Client: The target is sulfurtransferase complex subunit TusB from Buchnera aphidicola: MLHILSNSPFKIDISVMFNMLSSQDGLIALQDGVLIALNNNFFISDLIKYSKNIYVLQEDVLIRGISDNISSKIKLINYCEFVTLTEKYNKFINW

The starting antibody Fv, numbered sequentially along each chain, is: VH: QVQLQESGPGLVKPSQTLSLSCTVSGGSITTSNSLWSWIRQYPGKGLEWIGYIDHLGLTKYNPSLKSRITISQHTSENQFSLKLNSVTVADTAVYYCARDYEDDDTDRVTDIWGQGTMVTVSS VL: QSVLTQPPSASGSPGQSVTISCTGTSSDVRKFDLVSWYQHHPGKAPKLIISEDSKRPSGVPDRFSGSKSGNTASLTVSGLQAEDEAEYYCSSFNNFIGTVFGGGTKLTVL

In silico complex, binder last:
């Protein structure tokens, strides 16, 4: 399952998403969802414990001017790589 | 114990495509904690990272080489490959395949290297 | 050009200690994070000797040690032996440019 996080992690019940995330699942953060990848926040340490397939859209990081604050633990991908990523999963859930 | 072995031609003519393969044994290229990398070293010079492919087939390339690189996975053979287009004498190097490892407590490191294969670009 | 700068050479006599530096020199606003060190004997595969600034993998002698202060990582080889003569590379990862190696340091045992 691929989890698509488009909303700010500060606006949703993020604990529900963490409870549904398994080691086989992927997560891609888009739009305001990219805020989950900021350095020195609680979310990163919890995220990487659940899955190694944690991705963040580069374009949405750049337009928000947060490139310098993105954790090195998160895989930064462009739009073409995002399309490739979606081809690897059969089921999707939006947050 | 994971082991890596490079294979491919040792001589390639200028303007052709350099093609190398890396065979992985003692582990699977689909293991989620692993990234599969190509690294090269010019004669008498330092190491240069070329790029990697992850367990899902997503790639990242060195920006200086990006337009010429293709890294692919071949899961049925437990192999991954490098293609470098339009080679010149400047691409003469020892080419290594390698495994990058990371987990929740370990930052990314290149912990397993192949023996290296010399590729000469010459007429 | 490398964003990680190492001295091109270092030397020491058997039994002495040698320290090799690795300094981030890019105008990139992002500092390099955790640093790893590789030992490379010509004709052999490179070998990881230090990870996460100071961690030694199993099988690496304890005379190899690493540290980092500010923007500079250091590899120290104590009790220098003839087999320590090799090239040494620091490395780090950056989300935008990928893996970066330092220029390498050729260690000579006198």
């Amino acid at each position: 399952m691929l989890h698509i996080l488009s909303n700010s992690p500060f606006k949703i019940d993020i604990s529900v998403m963490f409870n549904m995330l398994s080691s086989q699942d992927g997560l891609i953060a888009l739009q305001d969802g990219v805020l989950i990848a900021l350095n020195n926040n609680f979310f990163i340490s919890d995220l990487i414990k659940y899955s190694k397939n944690i991705y963040v859209l580069q374009e949405d990081v750049l337009i928000r001017g947060i490139s310098d604050n993105i954790s090195s633990k998160i895989k930064l991908i462009n739009y073409c790589e995002f399309v490739t990523l979606t081809e690897k999963y059969n089921k999707f859930i939006n947050w | 114990q994971v082991q890596l072995q490079e294979s491919g031609p040792g001589l390639v003519k200028p303007s052709q495509t350099l093609s190398l393969s890396c065979t992985v044994s003692g582990g699977s290229i689909t293991t989620s904690n692993s990234l599969w990398s190509w690294i090269r070293q010019y004669p008498g010079k330092g190491l240069e990272w070329i790029g990697y492919i992850d367990h899902l087939g997503l790639t990242k390339y060195n920006p200086s080489l990006k337009s010429r690189i293709t890294i692919s996975q071949h899961t049925s053979e437990n192999q991954f490959s490098l293609k470098l287009n339009s080679v010149t004498v400047a691409d003469t190097a020892v080419y290594y395949c390698a495994r990058d490892y990371e987990d929740d407590d370990t930052d990314r490191v290149t912990d397993i290297w192949g023996q290296g294969t010399m590729v000469t670009v010459s007429s | 050009q490398s964003v990680l700068t190492q001295p091109p050479s270092a030397s020491g006599s058997p039994g002495q200690s040698v320290t090799i530096s690795c300094t981030g020199t890019s105008s990139d606003v992002r500092k390099f994070d955790l640093v790893s060190w590789y030992q490379h004997h010509p004709g052999k595969a490179p070998k990881l000797i230090i990870s996460e600034d100071s961690k030694r993998p199993s099988g690496v002698p304890d005379r190899f040690s690493g540290s980092k202060s500010g923007n500079t990582a250091s590899l120290t080889v104590s009790g220098l032996q003839a087999e320590d003569e090799a090239e040494y590379y620091c490395s780090s990862f950056n989300n935008f440019i990928g893996t970066v190696f330092g220029g390498g340091t050729k260690l000579t045992v006198l």

Consultant: All structures and binding effects here are a model's predictions, plausible but unmeasured.

Client: My colleague thinks heavy leucine 56 to threonine with light valine 29 to isoleucine weakens binding. Do you agree?

Consultant: Yes, predicted binding is weaker. Heavy Leu56, in CDR-H2, rests against target Tyr55 and makes a backbone hydrogen bond to target Lys88; light Val29 has no stable contact. Smaller, polar threonine may pack less well, though the variant cannot be placed reliably.

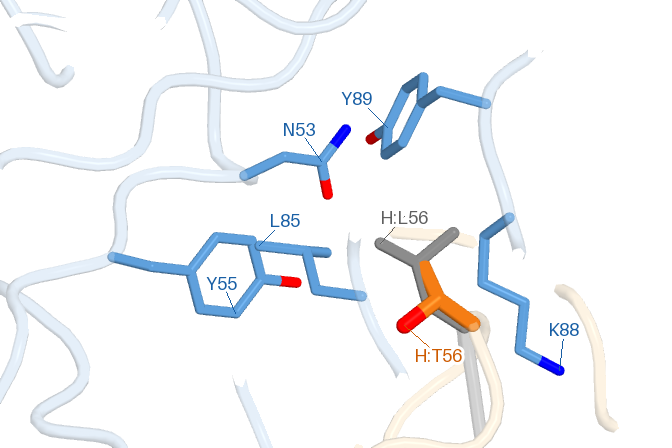
Heavy leucine 56 to threonine near target Tyr55 and Lys88, with the old side chain gray, the new orange and target residues blue. The close-ups each come from a single predicted structure, whose polar contacts are dashed; the text counts only contacts that most of the models share.

Client: Beneficial, detrimental or neutral: heavy leucine 35 to aspartate, histidine 55 to asparagine and arginine 108 to proline?

Consultant: Beneficial in the prediction, so this becomes the working design. In CDR-H1, Asp35 forms a salt bridge with target Lys75, which leucine only grazed. Removing heavy Arg108 may also ease repulsion from that lysine. Heavy position 55 loses its hydrogen bond to target Asn53, against which heavy Leu56 now packs. No replacement earns individual credit.

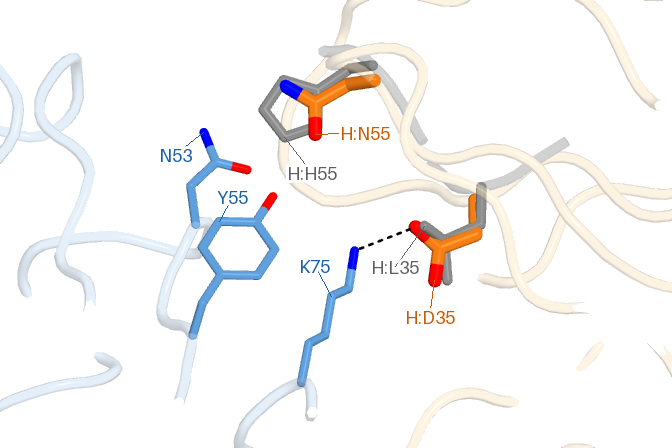
Heavy histidine 55 to asparagine and leucine 35 to aspartate, with target Asn53, Tyr55 and Lys75.

Client: Estimate the effect of heavy aspartate 35 to tyrosine and asparagine 55 to histidine, with light phenylalanine 93 to tryptophan.

Consultant: They likely impair binding greatly, and no dependable pose emerges. Tyrosine cannot keep the salt bridge to target Lys75, and larger rings might crowd the other two, previously marginal, contacts.

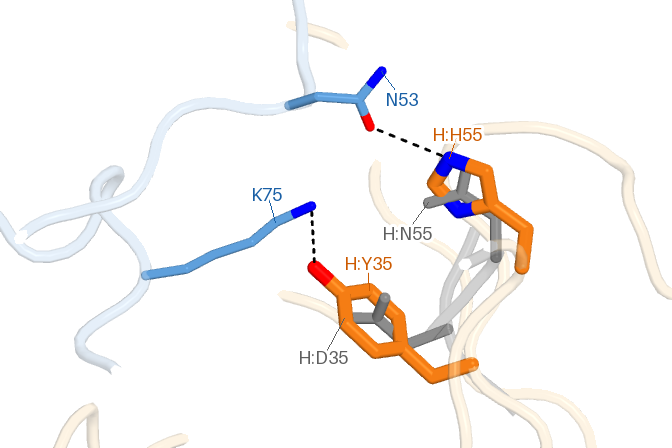
Heavy aspartate 35 to tyrosine and asparagine 55 to histidine, with target Asn53 and Lys75.

Client: Is binding poorer, as my colleague suspects, with heavy aspartate 35 to glutamate, asparagine 55 to glutamate and leucine 56 to tyrosine?

Consultant: Yes, far poorer in the model, with no trustworthy placement. Heavy Leu56 nestles against target Asn53, Tyr55 and Tyr89, where a ring may not fit. Heavy Glu35 keeps its charge but might overreach target Lys75.

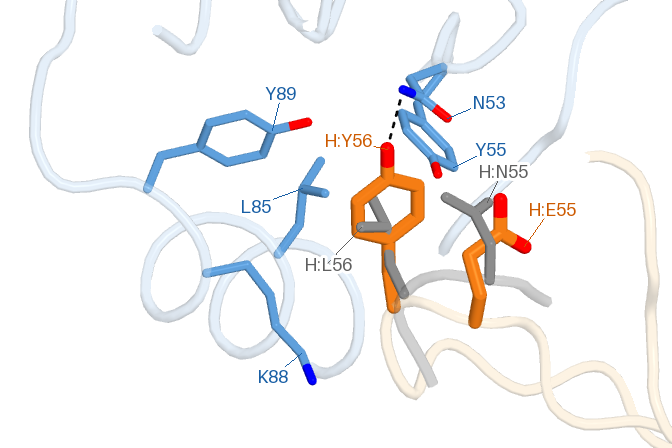
Heavy leucine 56 to tyrosine and asparagine 55 to glutamate, with target Asn53, Tyr55 and Tyr89.

Client: Choose a label for heavy leucine 56 to tyrosine and threonine 59 to arginine, plus light phenylalanine 93 to tyrosine and phenylalanine 96 to isoleucine.

Consultant: Strongly detrimental, by prediction. Light Phe96, in CDR-L3, lies against target Leu62, Ser67 and Leu76, a largely hydrophobic patch that isoleucine may cover less well. The new contacts are uncertain.

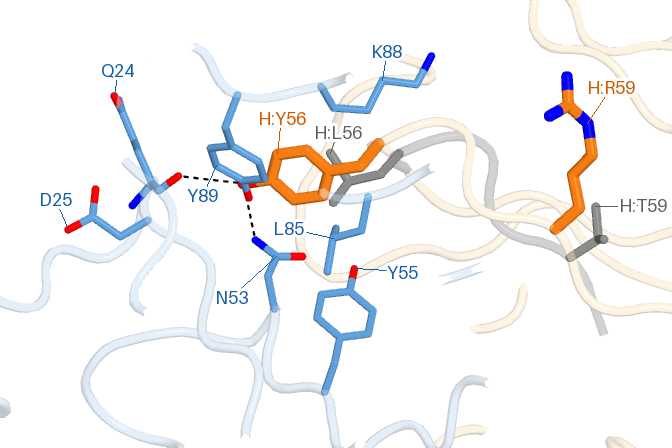
Heavy leucine 56 to tyrosine and threonine 59 to arginine, with target Tyr55, Leu85 and Tyr89.

Client: Do heavy aspartate 35 to leucine and glutamate 102 to serine improve, impair or maintain binding?

Consultant: They likely improve it, and both enter the working design. Heavy position 35 gives up its salt bridge, and 102, in CDR-H3, its faint contact with target Lys73. Meanwhile heavy Leu58 gains packing against target Ile77, and heavy Lys60 hydrogen-bonds to target Leu76's backbone. These gains may compensate, but the replaced residues' own contacts do not explain the result.

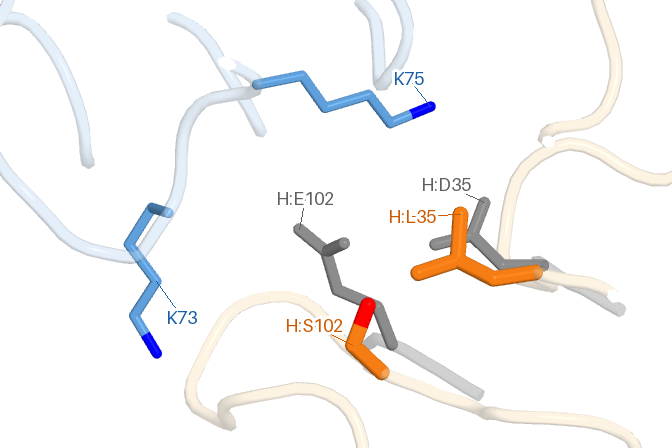
Heavy aspartate 35 to leucine and glutamate 102 to serine, with target Lys73 and Lys75.

Client: My colleague expects weaker binding from heavy tyrosine 52 to aspartate, leucine 56 to tyrosine and lysine 60 to asparagine. Your opinion?

Consultant: Much weaker is the prediction, without a convincing pose. Asparagine may be too short to reach target Leu76 as lysine did, and heavy Leu56's packing is again at risk.

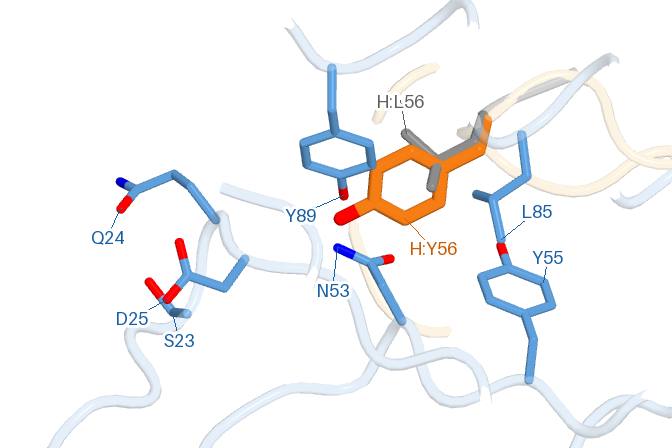
Heavy leucine 56 to tyrosine, laid onto the earlier pose, with target Asn53, Tyr55 and Tyr89.

Client: Which label fits heavy asparagine 33 to histidine, tyrosine 52 to aspartate, leucine 58 to proline and aspartate 104 to tyrosine?

Consultant: Very detrimental, as modelled, with the complex unresolved. Heavy Leu58 contacts target Tyr55, Ile77, Thr84 and Leu85, and proline could distort that stretch of CDR-H2. Heavy Asp104's salt bridge to target Lys52 also needs a charge that tyrosine lacks.

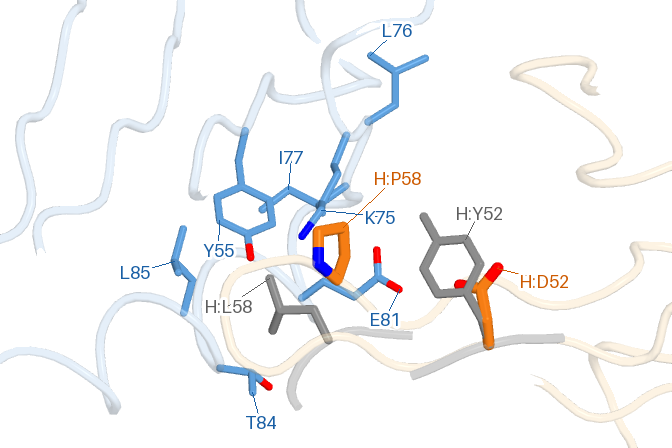
Heavy leucine 58 to proline and tyrosine 52 to aspartate, laid onto the earlier pose, with target Lys75, Ile77 and Leu85.

Client: What is your estimate for heavy leucine 35 to alanine, tryptophan 36 to serine and aspartate 54 to glutamate, plus light phenylalanine 96 to tyrosine?

Consultant: Binding likely suffers severely. Heavy Asp54 hydrogen-bonds to target Tyr55 and pairs with target Lys75, a geometry longer glutamate may upset. Heavy Trp36 has no lasting target contact but probably supports the fold. Without a reliable pose, both remain inferences.

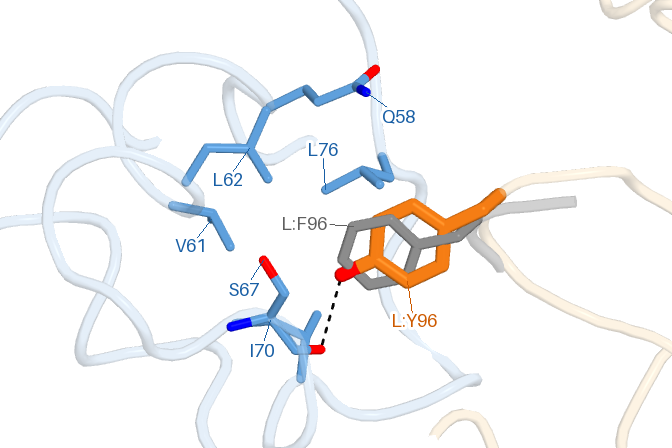
Light phenylalanine 96 to tyrosine, with target Gln58, Leu62 and Leu76.

Client: Do heavy asparagine 33 to glutamate and leucine 56 to tyrosine, with light phenylalanine 96 to asparagine, weaken binding as my colleague believes?

Consultant: Yes, predicted binding falls sharply, and placement is doubtful. Two packing residues change together, and small, polar asparagine seems ill suited to target Leu62 and Leu76.

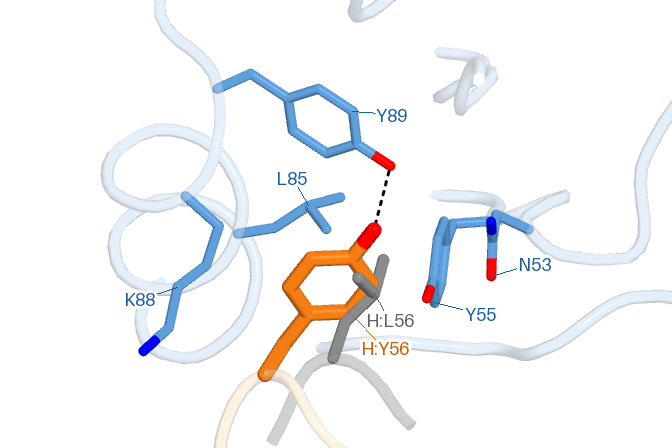
Heavy leucine 56 to tyrosine, with target Asn53, Tyr55 and Lys88.

Client: How would you label heavy leucine 56 to threonine and aspartate 105 to tyrosine, with light phenylalanine 96 to glutamine?

Consultant: Highly detrimental in the computation, which finds no clear arrangement. Heavy Asp105's hydrogen bond to target Lys73 involves backbone, so making two hydrophobic contacts polar may be the greater cost.

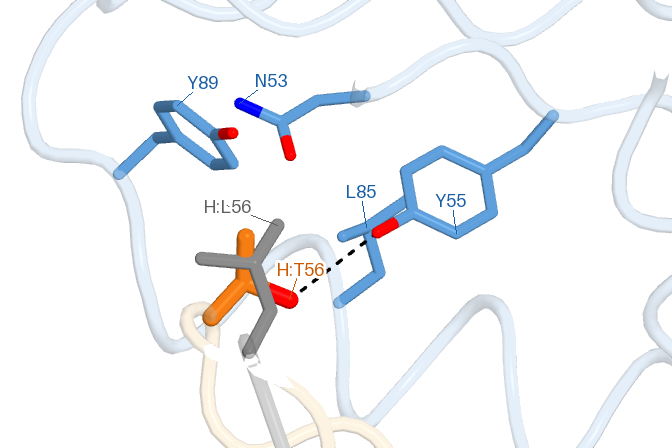
Heavy leucine 56 to threonine, with target Asn53 and Tyr55.

Client: Estimate binding after heavy serine 32 to threonine, aspartate 54 to glutamate, leucine 58 to serine and aspartate 107 to asparagine.

Consultant: Likely much impaired, with no firm pose. Serine offers little of leucine's surface to target Ile77 and Leu85. The other replacements could disturb packing against target Lys52 and polar bonds to target Tyr55, Lys75 and Ser72.

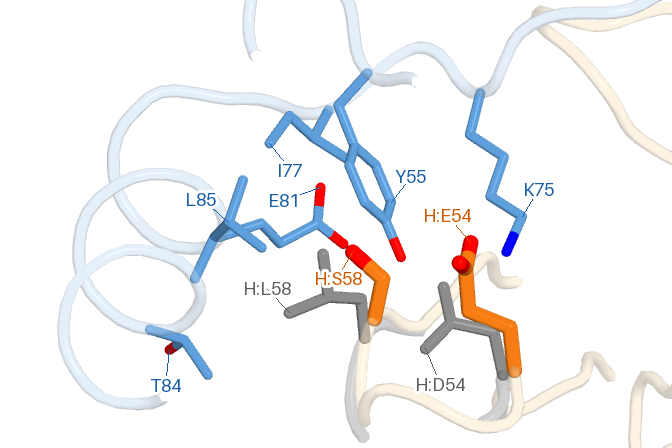
Heavy leucine 58 to serine and aspartate 54 to glutamate, laid onto the earlier pose, with target Tyr55, Lys75 and Ile77.

Client: My colleague suspects poorer binding with heavy threonine 106 to tyrosine and light phenylalanine 96 to glycine. Is that so?

Consultant: Yes, far poorer binding is expected. Glycine removes the ring that meets target Gln58, Leu62, Ser67 and Leu76, while tyrosine might disrupt heavy Thr106's backbone hydrogen bond to target Lys73. The resulting interface is unclear.

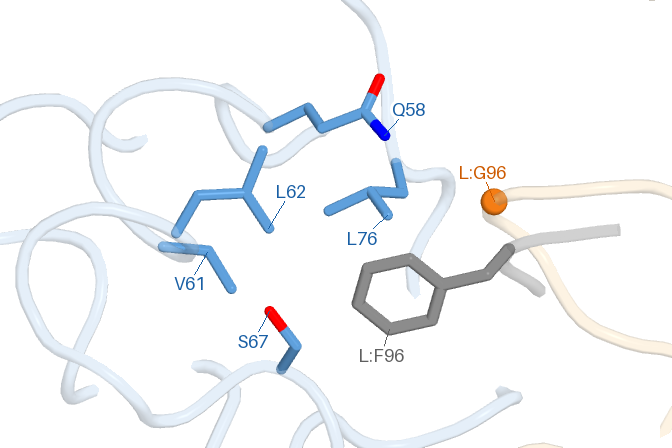
Light phenylalanine 96 to glycine, with target Gln58, Leu62 and Leu76.

Client: Pick a label for heavy leucine 56 to threonine with light phenylalanine 93 to tyrosine.

Consultant: Predicted to be markedly detrimental, with no assured placement. Light Phe93 only brushes target Ser72, so lost packing against target Asn53 and Tyr55 is a plausible cause, though neither replacement is tested alone.

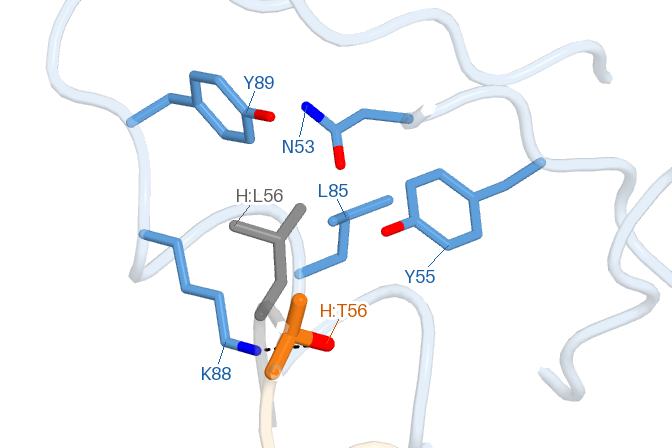
Heavy leucine 56 to threonine, with target Asn53, Tyr55 and Lys88.

Client: What do you estimate for heavy threonine 31 to asparagine, leucine 35 to aspartate and aspartate 105 to glutamate, plus light aspartate 53 to asparagine?

Consultant: They likely improve binding, and all are kept. Heavy Asp35 restores its salt bridge to target Lys75. Heavy positions 105 and 106 lose backbone hydrogen bonds to target Lys73, but heavy Asp107 now pairs with that lysine, and heavy Pro108 settles against target Ser72. Neither new asparagine contacts the target consistently.

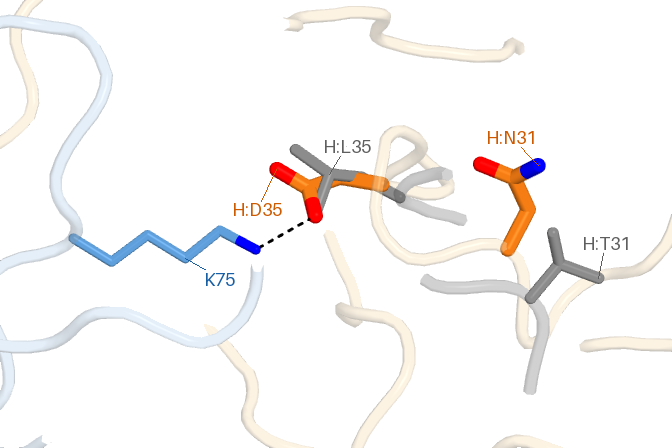
Heavy leucine 35 to aspartate and threonine 31 to asparagine, with target Lys75.

Client: Which design is best overall?

Consultant: This latest one, predicted to bind far better than the start, with moderate confidence in its interface: VH: QVQLQESGPGLVKPSQTLSLSCTVSGGSITNSNSDWSWIRQYPGKGLEWIGYIDNLGLTKYNPSLKSRITISQHTSENQFSLKLNSVTVADTAVYYCARDYSDDETDPVTDIWGQGTMVTVSS VL: QSVLTQPPSASGSPGQSVTISCTGTSSDVRKFDLVSWYQHHPGKAPKLIISENSKRPSGVPDRFSGSKSGNTASLTVSGLQAEDEAEYYCSSFNNFIGTVFGGGTKLTVL

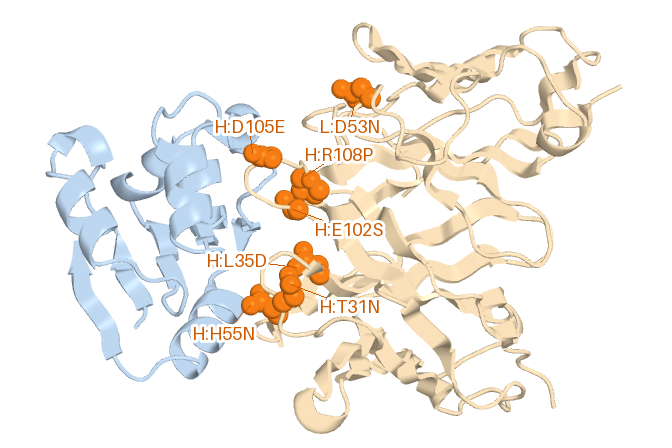
The final complex, target pale blue and binder pale orange, with side chains that differ from the start as orange spheres.

Client: What does this target want from a binder?

Consultant: The predictions favor hydrophobic packing flanked by acids. Heavy Leu56 and Leu58 cover the surface around target Tyr55, and light Phe96 covers target Leu62 and Leu76. Heavy Asp54 and Asp35 pair with target Lys75, and heavy Asp107 with target Lys73, although heavy position 35 also accommodates leucine. Heavy Asn55 and light Asn95 supply amides for hydrogen bonds.

Because replacements always come in groups, individual blame is tentative. Still, the predictions discourage threonine or tyrosine at heavy 56, proline or serine at heavy 58, glutamate at heavy 54, and giving up phenylalanine at light 96.